Interviewer: What is the target?

Designer: A methyltransferase FkbM domain-containing protein from Chryseobacterium, possibly just one domain of it.

Interviewer: Its sequence is MKIDVEGYEAVVILGNKEIILKNRPVIFSEYDRQWISEEGSYTPDDLFNFFNDNKFEIYSRVHNKVIQKSDFPNVFQDNWIIKPINVELN

The starting antibody Fv is VH: EVQLVESGGGLVQPGGSLRLSCAASGLSFSDSSSRWVRQAPGKGLEWVSLISRLGTPYYADSVKGRFIISRHNSKNILYLQMNSLRAEDTAVYFCARPVLSQKKIVWGQGTAVTVSA VL: DIQLTQSPSFLSASVGDRVTITCRASQGINKLLAWYQQKPGRAPKLLIYAASNLQSGVPSRFSGSGSGTVFTLTISSLQPEDFATYYCQQTIEFPRTFGQGTKLEIK

Computed backbone of the complex, before any changes:
């Protein structure tokens, strides 16, 4: 699943929770803290916590690592590879 | 092209009411947050209110309880209902919204409100 | 509410000068600060978002920096069209707030 919606990523992801939880896809998404905040329907924390709380990991292409809760306050603009934990990637 | 046009400004007495409108073309108000910002004559910018895409309103403390932000999705109009107006509400009122695909903010030209006895 | 204080409130400079404007927040706002330019009789224009990201179509002589509570806007070589008032805005929480503005005049 590829998400390039330039600030709507939280709306697209959190508006489709059921599909994401059912299908557990690998997700490629832009992340932009400023423009998620400008949209204002959800917080950046809502987006991070959805994946963190549902056994997904988020790989940051900008920080070159899987981001943890302690890292997230310093993540502003990024490209994420979001993977289900304990499933093989295809 | 996205364009925003404010209307409904004018002269009103203290304690009176006025409804501002912001008409949009090119994009729908239902697709993103929208906001009002005002500027008193010779003064700086003041953030007034925002309505989120999901319809949640937010207000500056100076207007909370007196102003109501809303939108009409089928008419594609953003509103600001201003009640219990005070002299300090005198300003040019701008509507604005993001165009998220372009990572920019589009602004209207402003509509003037004067609150005077 | 988060207060933003800009310095200086007024600045006079010559074409070609390097100009720096400072914005101080009353509490930490991470990098969630925007800079706006406003010319007389016009609506504001977004220059920089998230402290350092240059808005599309804004000349590269504009730059922003900072994190936490102190932020700067820099114009590396002032041009006649840069005569305007500049505002910072915090974007971390509602209600949003603006700095009081910095009026830049060209000598």
């Amino acid at each position: 699943m590829k998400i390039d919606v330039e600030g709507y990523e939280a709306v697209v992801i959190l508006g489709n929770k059921e599909i994401i939880l059912k299908n557990r896809p690998v997700i490629f998404s832009e992340y932009d803290r400023q423009w998620i905040s400008e949209e204002g329907s959800y917080t950046p924390d809502d987006l991070f916590n959805f994946f963190n709380d549902n056994k997904f990991e988020i790989y940051s292409r900008v920080h070159n690592k899987v981001i943890q809760k302690s890292d997230f306050p310093n993540v502003f603009q990024d490209n994420w590879i979001i993977k289900p934990i304990n499933v093989e990637l295809n | 092209e996205v364009q925003l046009v404010e209307s409904g400004g004018g002269l009103v007495q203290p304690g009176g009411s006025l409804r501002l409108s912001c008409a949009a073309s090119g994009l729908s108000f239902s697709d993103s947050s929208s906001r009002w910002v005002r500027q008193a004559p010779g003064k700086g910018l003041e953030w007034v209110s925002l309505i989120s895409r999901l319809g949640t309103p937010y207000y500056a403390d100076s207007v909370k309880g007196r102003f109501i932000i809303s939108r009409h999705n089928s008419k594609n109009i953003l509103y600001l209902q201003m009640n219990s107006l005070r002299a300090e509400d005198t300003a040019v009122y701008f509507c604005a919204r993001p165009v998220l695909s372009q990572k920019k903010i589009v602004w209207g030209q402003g509509t003037a409100v004067t609150v005077s006895a | 509410d988060i207060q933003l204080t800009q310095s200086p409130s007024f600045l006079s400079a010559s074409v070609g000068d390097r100009v720096t404007i400072t914005c101080r927040a009353s509490q930490g706002i991470n990098k969630l600060l925007a800079w706006y330019q406003q010319k007389p009789g016009r609506a504001p224009k977004l220059l920089i978002y998230a402290a350092s990201n240059l808005q599309s179509g804004v000349p590269s002589r504009f730059s922003g920096s900072g994190s936490g509570t102190v932020f700067t806007l820099t114009i590396s070589s002032l041009q006649p069209e840069d005569f305007a008032t500049y505002y910072c805005q915090q974007t971390i929480e509602f209600p949003r707030t603006f700095g009081q503005g910095t009026k830049l005049e060209i000598k």

Where is the site?

Designer: It centres on helical residues from Arg33 to Glu39, flanked by Asp32 and loops carrying Tyr8, Gly40, Ser41 and Phe76. Target residues have no prefix; H: and L: mark the binder's heavy and light chains, each numbered sequentially. All structures and binding effects here are predicted from modelled interfaces, not measured.

Interviewer: How does L: phenylalanine 94 to tyrosine affect affinity?

Designer: No discernible effect is predicted, so the starting design stays. The phenylalanine makes no steady contact, and the variant's pose is too uncertain to interpret.

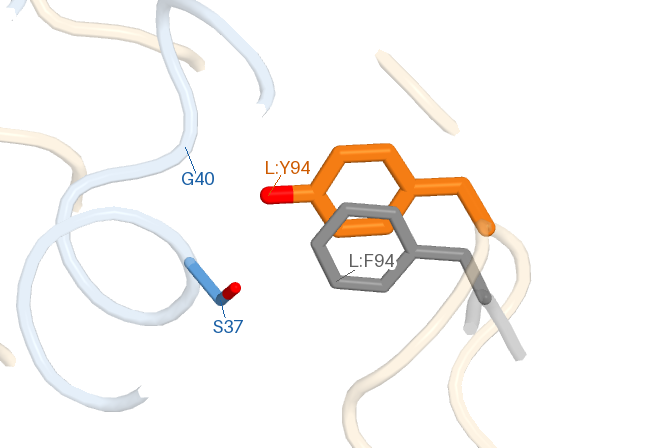
L: phenylalanine 94 to tyrosine near Ser37 and Gly40, with the old side chain gray, the new one orange and target residues blue. In every panel, a dashed line is a polar contact in that particular model; the text counts only contacts that most of the models share.

Interviewer: Would skipping L: threonine 91 to glutamine mean missing a better binder?

Designer: No, predicted binding declines. The threonine hydrogen-bonds to Gln34. A longer side chain may not fit, though there is no reliable pose to confirm that.

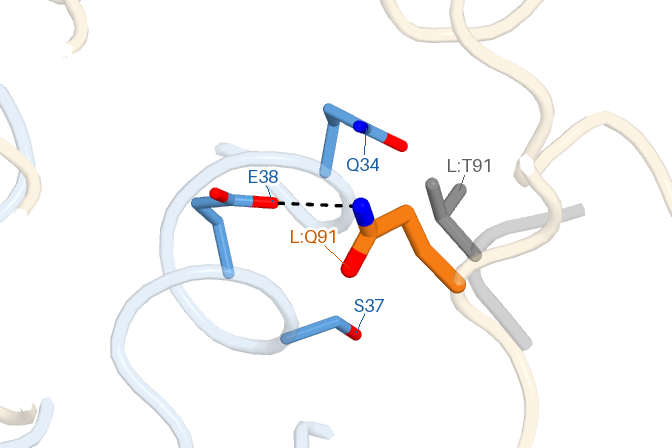
L: threonine 91 to glutamine, with Gln34, Ser37 and Glu38.

Interviewer: Does H: proline 98 to leucine reduce the hold on the target?

Designer: No, the predicted hold becomes far firmer, making this the best design so far. In CDR-H3, proline only grazes Trp35 and Glu38, whereas leucine packs against both and Glu39, probably filling an empty space. H:Ser52 and H:Arg53 also gain hydrogen bonds, to Ser41 and Glu39 respectively.

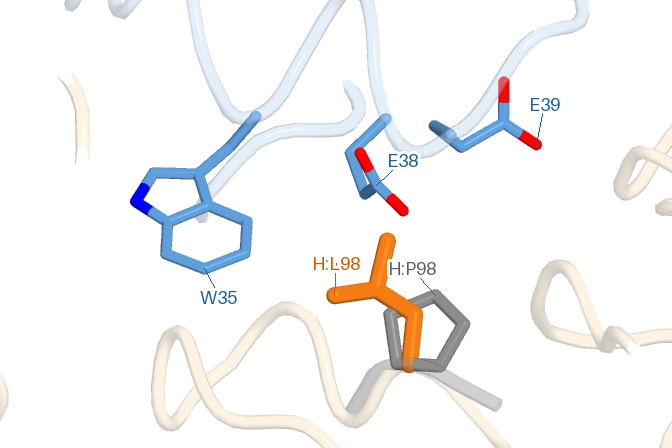
H: proline 98 to leucine, with Trp35, Glu38 and Glu39.

Interviewer: Say we add H: serine 28 to threonine and H: leucine 100 to phenylalanine. Gain or loss?

Designer: A large predicted loss. Neither residue at H:28 makes steady contact. H:Phe100 keeps the leucine's contacts with Tyr8, Trp35 and Glu39 but loses Gly7. The ring may fit poorly, but the substitutions aren't tested separately.

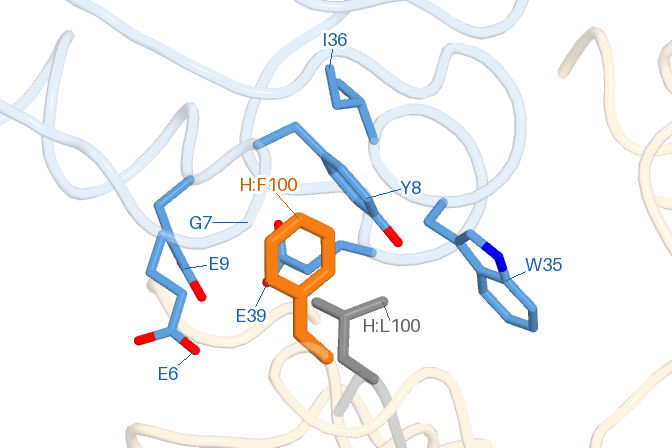
H: leucine 100 to phenylalanine, with Gly7, Tyr8, Trp35 and Glu39.

Interviewer: Is L: asparagine 30 to isoleucine favourable for binding?

Designer: It is predicted to be unfavourable. This CDR-L1 asparagine lies against Phe76 and hydrogen-bonds to the Pro73 backbone. Isoleucine touches both residues, but its hydrocarbon side chain cannot make that bond.

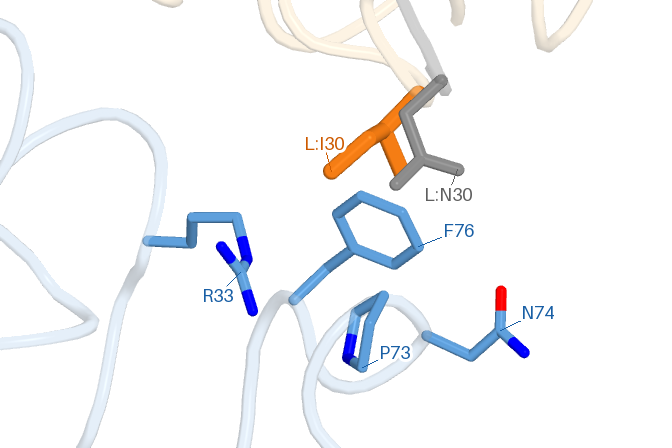
L: asparagine 30 to isoleucine, with Pro73 and Phe76.

Interviewer: With H: serine 30 to glycine and H: arginine 53 to histidine, is binding tightened or loosened?

Designer: Tightened, in the prediction, so both carry forward in the best design so far. H:30 makes no steady contact either way, and histidine keeps arginine's packing on Tyr8 and backbone hydrogen bond to Glu39. The contacts don't explain the gain, and neither substitution can take sole credit.

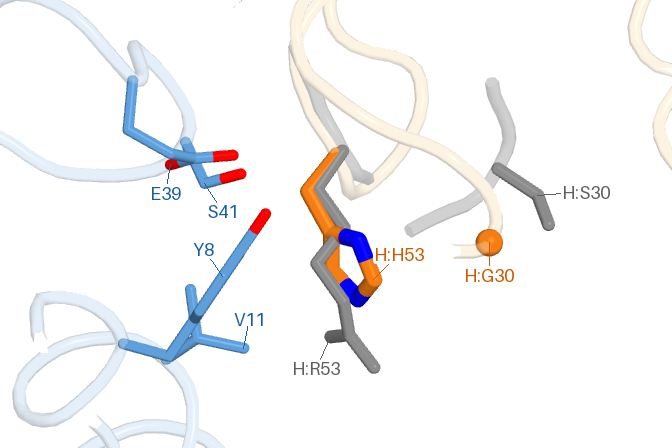
H: arginine 53 to histidine and H: serine 30 to glycine, with Tyr8, Val11, Glu39 and Ser41.

Interviewer: Evaluate the effect of L: glutamine 55 to tryptophan.

Designer: Predicted affinity decreases sharply. Glutamine only brushes Trp35; tryptophan packs against it, but L:Arg96 loses its salt bridge to Glu38. The bulky ring may disturb how the helix sits.

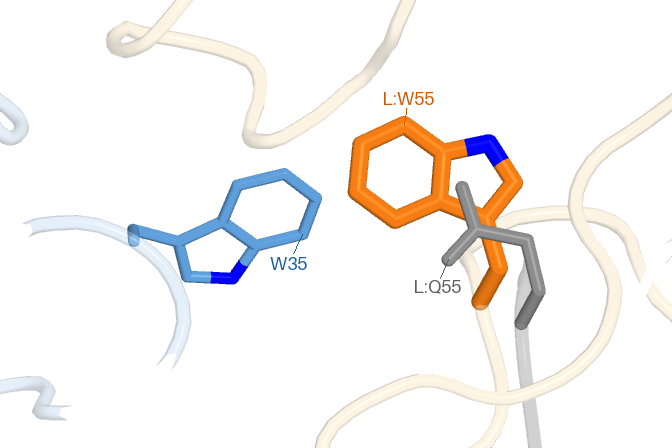
L: glutamine 55 to tryptophan, with Trp35.

Interviewer: Would I miss a better binder by dropping H: threonine 56 to isoleucine?

Designer: No, it is expected to bind about the same, so threonine stays. Trading a glancing contact with Gly40 for packing on Ser41 seems to add little.

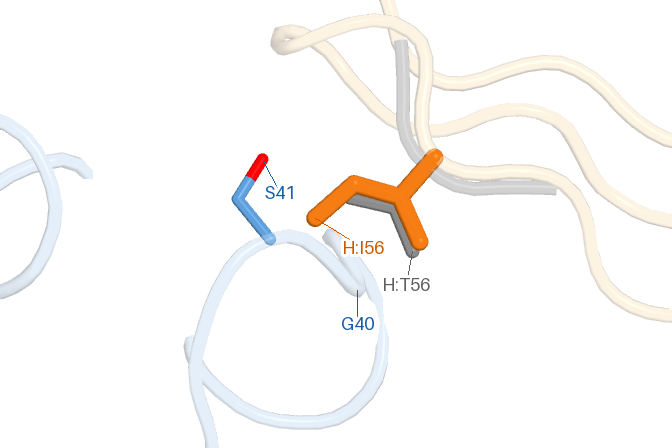
H: threonine 56 to isoleucine, with Gly40 and Ser41.

Interviewer: Do H: lysine 103 to histidine and L: asparagine 30 to tryptophan weaken the hold?

Designer: Yes, the modelled hold is reduced. Histidine, mostly uncharged, hydrogen-bonds to Trp35 but gives up lysine's salt bridge to Asp32. Tryptophan spreads over Pro73, Asn74 and Phe76 without asparagine's bond to the backbone. Either loss could be responsible.

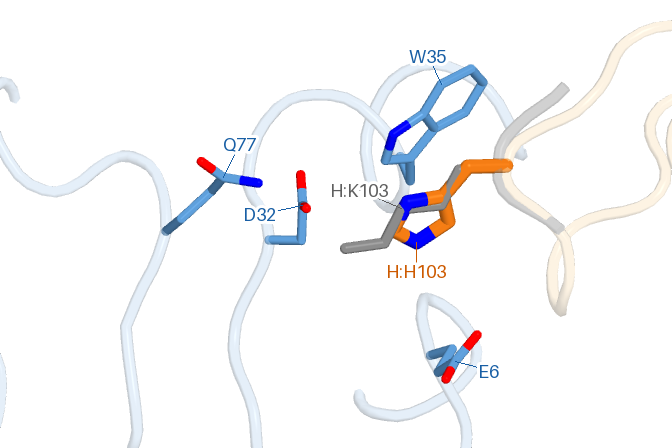
H: lysine 103 to histidine, with Asp32 and Trp35.

Interviewer: Suppose we introduce L: leucine 32 to valine. Gain, loss or neither?

Designer: No real change is predicted, and leucine stays. The smaller valine keeps Arg33 and exchanges Phe76 for Gln34. L:Ala50 gains a backbone hydrogen bond to Gln34, perhaps offsetting the loss of L:Arg96's salt bridge.

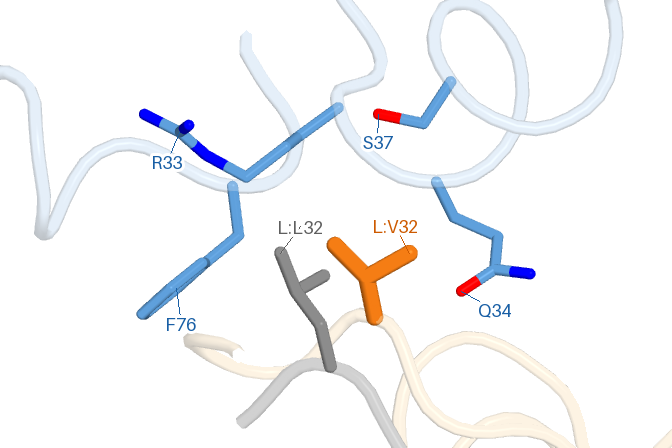
L: leucine 32 to valine, with Arg33, Gln34 and Phe76.

Interviewer: Are H: serine 32 to valine and H: leucine 50 to phenylalanine favourable together?

Designer: They are strongly unfavourable in the prediction. H:32 loses its faint contact with Tyr8. H:Leu50 skims Glu38 and Glu39, while phenylalanine presses on Gly40, and H:Tyr58 loses its hydrogen bond there. Crowding is plausible, though neither substitution is isolated.

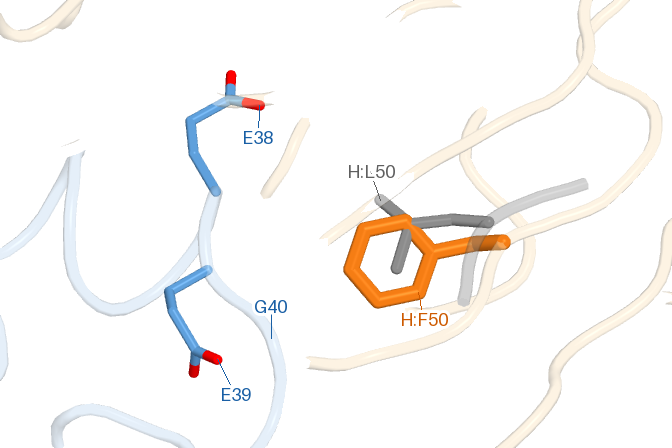
H: leucine 50 to phenylalanine, with Glu38, Glu39 and Gly40.

Interviewer: Does H: histidine 53 to methionine tighten or loosen binding?

Designer: It loosens it, by the look of the model. Methionine keeps the Tyr8 and Glu39 contacts and adds Val11, but H:Ser101 leaves Glu6 and L:Arg96 loses its salt bridge. Reaching Val11 may shift the binder unhelpfully.

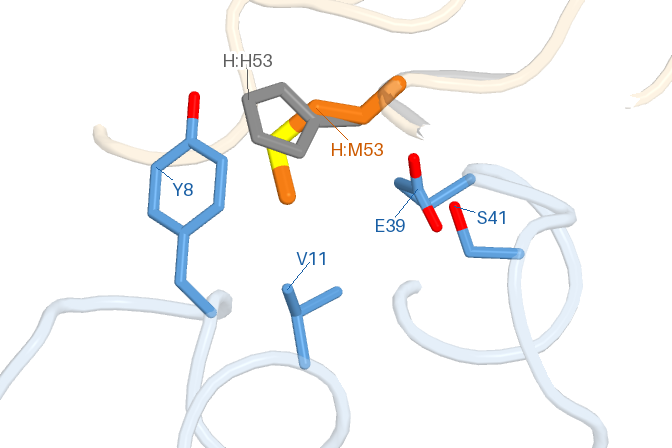
H: histidine 53 to methionine, with Tyr8, Val11 and Glu39.

Interviewer: What does H: serine 52 to methionine do to affinity?

Designer: Predicted affinity falls steeply. This CDR-H2 serine nestles against Gly40 and hydrogen-bonds to Ser41. Methionine lacks the hydroxyl and is probably too long, though its pose is uncertain.

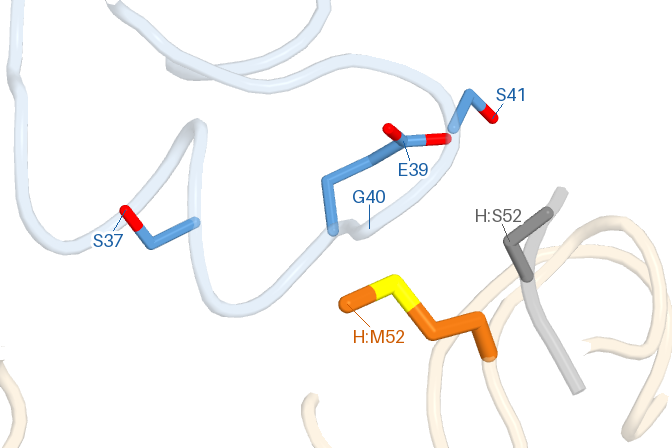
H: serine 52 to methionine, with Gly40 and Ser41.

Interviewer: If I leave out L: asparagine 30 to glycine, do I miss a better binder?

Designer: No, computed binding declines. With no side chain, glycine loses both Pro73 and Phe76. Like isoleucine and tryptophan, it lacks the Pro73 hydrogen bond, which suggests that bond matters.

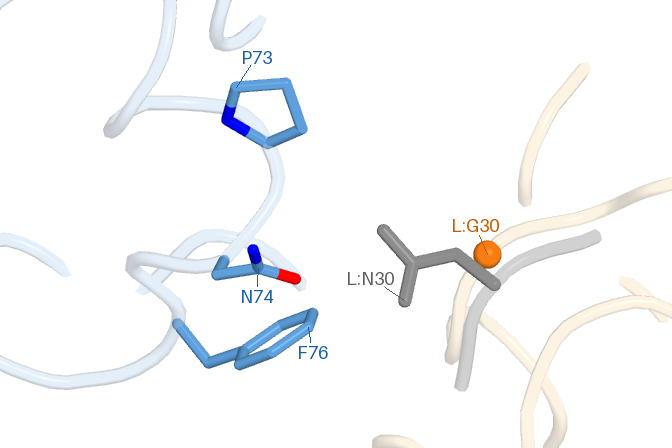
L: asparagine 30 to glycine, with Pro73 and Phe76.

Interviewer: Does H: leucine 98 to valine lessen the hold?

Designer: Yes, the predicted hold is reduced. Valine still meets Trp35 but no longer Glu38 or Glu39. Like proline, it seems to lack leucine's reach.

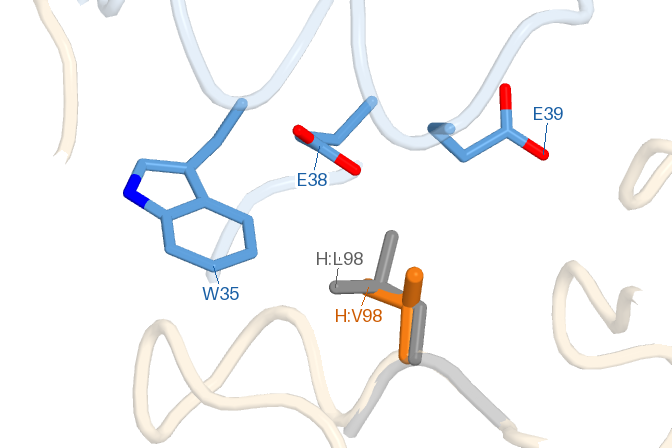
H: leucine 98 to valine, with Trp35, Glu38 and Glu39.

Interviewer: Say we make L: arginine 96 to proline. Gain or loss?

Designer: A predicted loss. This CDR-L3 arginine hydrogen-bonds to the Ser37 backbone and pairs its positive charge with Glu38. Proline can do neither and makes no steady contact.

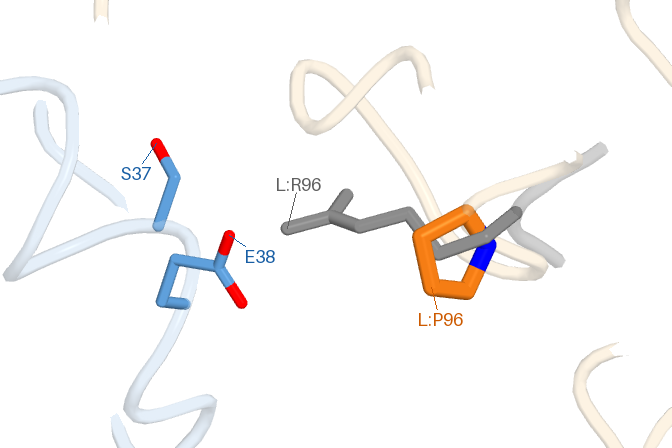
L: arginine 96 to proline, with Ser37 and Glu38.

Interviewer: Is L: phenylalanine 94 to tyrosine favourable in the best design so far?

Designer: It is predicted to be favourable, and is kept. Phenylalanine now rests on Gly40, while tyrosine, with its added hydroxyl, hydrogen-bonds to the backbone of Ser37 and Glu38. It looked neutral in the starting design, so the heavy-chain substitutions may have brought it into position.

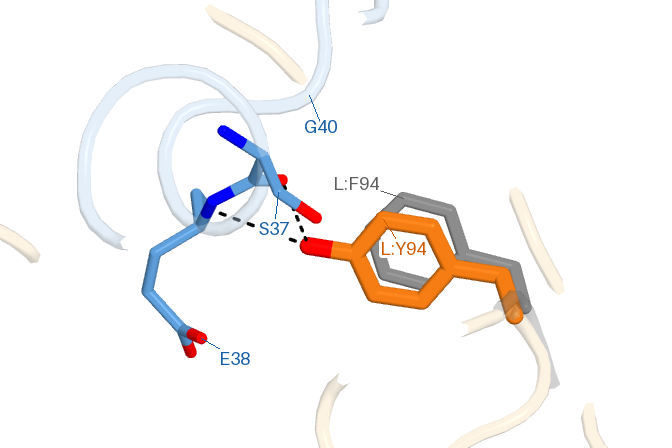
L: phenylalanine 94 to tyrosine, with Ser37, Glu38 and Gly40.

Interviewer: With H: serine 52 to lysine and L: leucine 32 to glutamate, is binding tightened or loosened?

Designer: Greatly loosened, by prediction, with no dependable pose. Charged side chains replace the serine bonded to Ser41 and the leucine against Arg33 and Phe76. Lysine may be too long, as methionine seemed to be, but glutamate could contribute too.

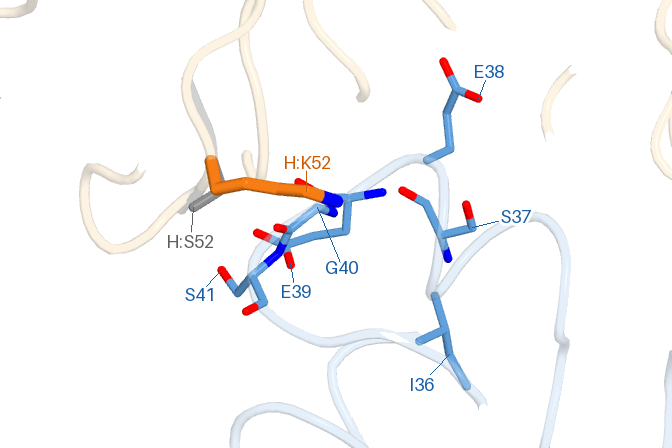
H: serine 52 to lysine, laid onto the earlier design's pose, with Glu39, Gly40 and Ser41.

Interviewer: Which design is best overall?

Designer: The one with H:Gly30, H:His53, H:Leu98 and L:Tyr94. It has a confidently modelled interface and is predicted to bind far better than the start. Its sequence is VH: EVQLVESGGGLVQPGGSLRLSCAASGLSFGDSSSRWVRQAPGKGLEWVSLISHLGTPYYADSVKGRFIISRHNSKNILYLQMNSLRAEDTAVYFCARLVLSQKKIVWGQGTAVTVSA VL: DIQLTQSPSFLSASVGDRVTITCRASQGINKLLAWYQQKPGRAPKLLIYAASNLQSGVPSRFSGSGSGTVFTLTISSLQPEDFATYYCQQTIEYPRTFGQGTKLEIK

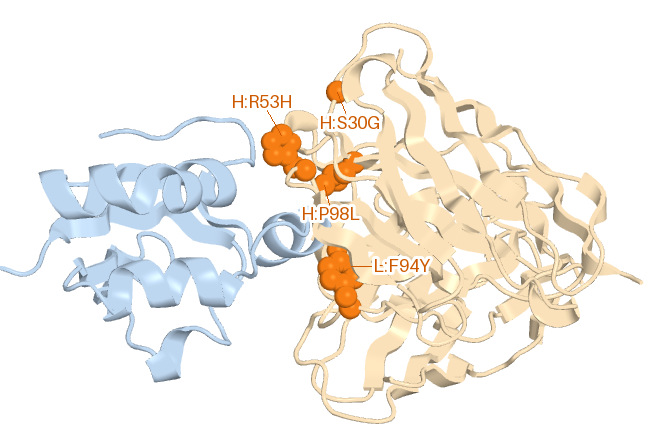
The final complex, with the target pale blue, the binder pale orange and side chains differing from the start as orange spheres.

Interviewer: So what does this target want from a binder?

Designer: The predictions favour hydrophobic packing around Trp35 and Glu39, from leucines at H:98 and H:100, bordered by positive charges: H:Lys103 for Asp32, and H:Arg35 and L:Arg96 for Glu38. They also favour well-placed hydrogen bonds, from L:Tyr94 to the helix backbone, L:Asn30 to Pro73, L:Thr91 to Gln34 and a small H:Ser52 to Ser41. H:56 and L:32 tolerate modest changes.

They argue against shortening H:98, lengthening H:52 or L:91, removing the polar groups at L:30 or L:96, and adding bulky rings at L:55 or, less certainly, H:50 and H:100.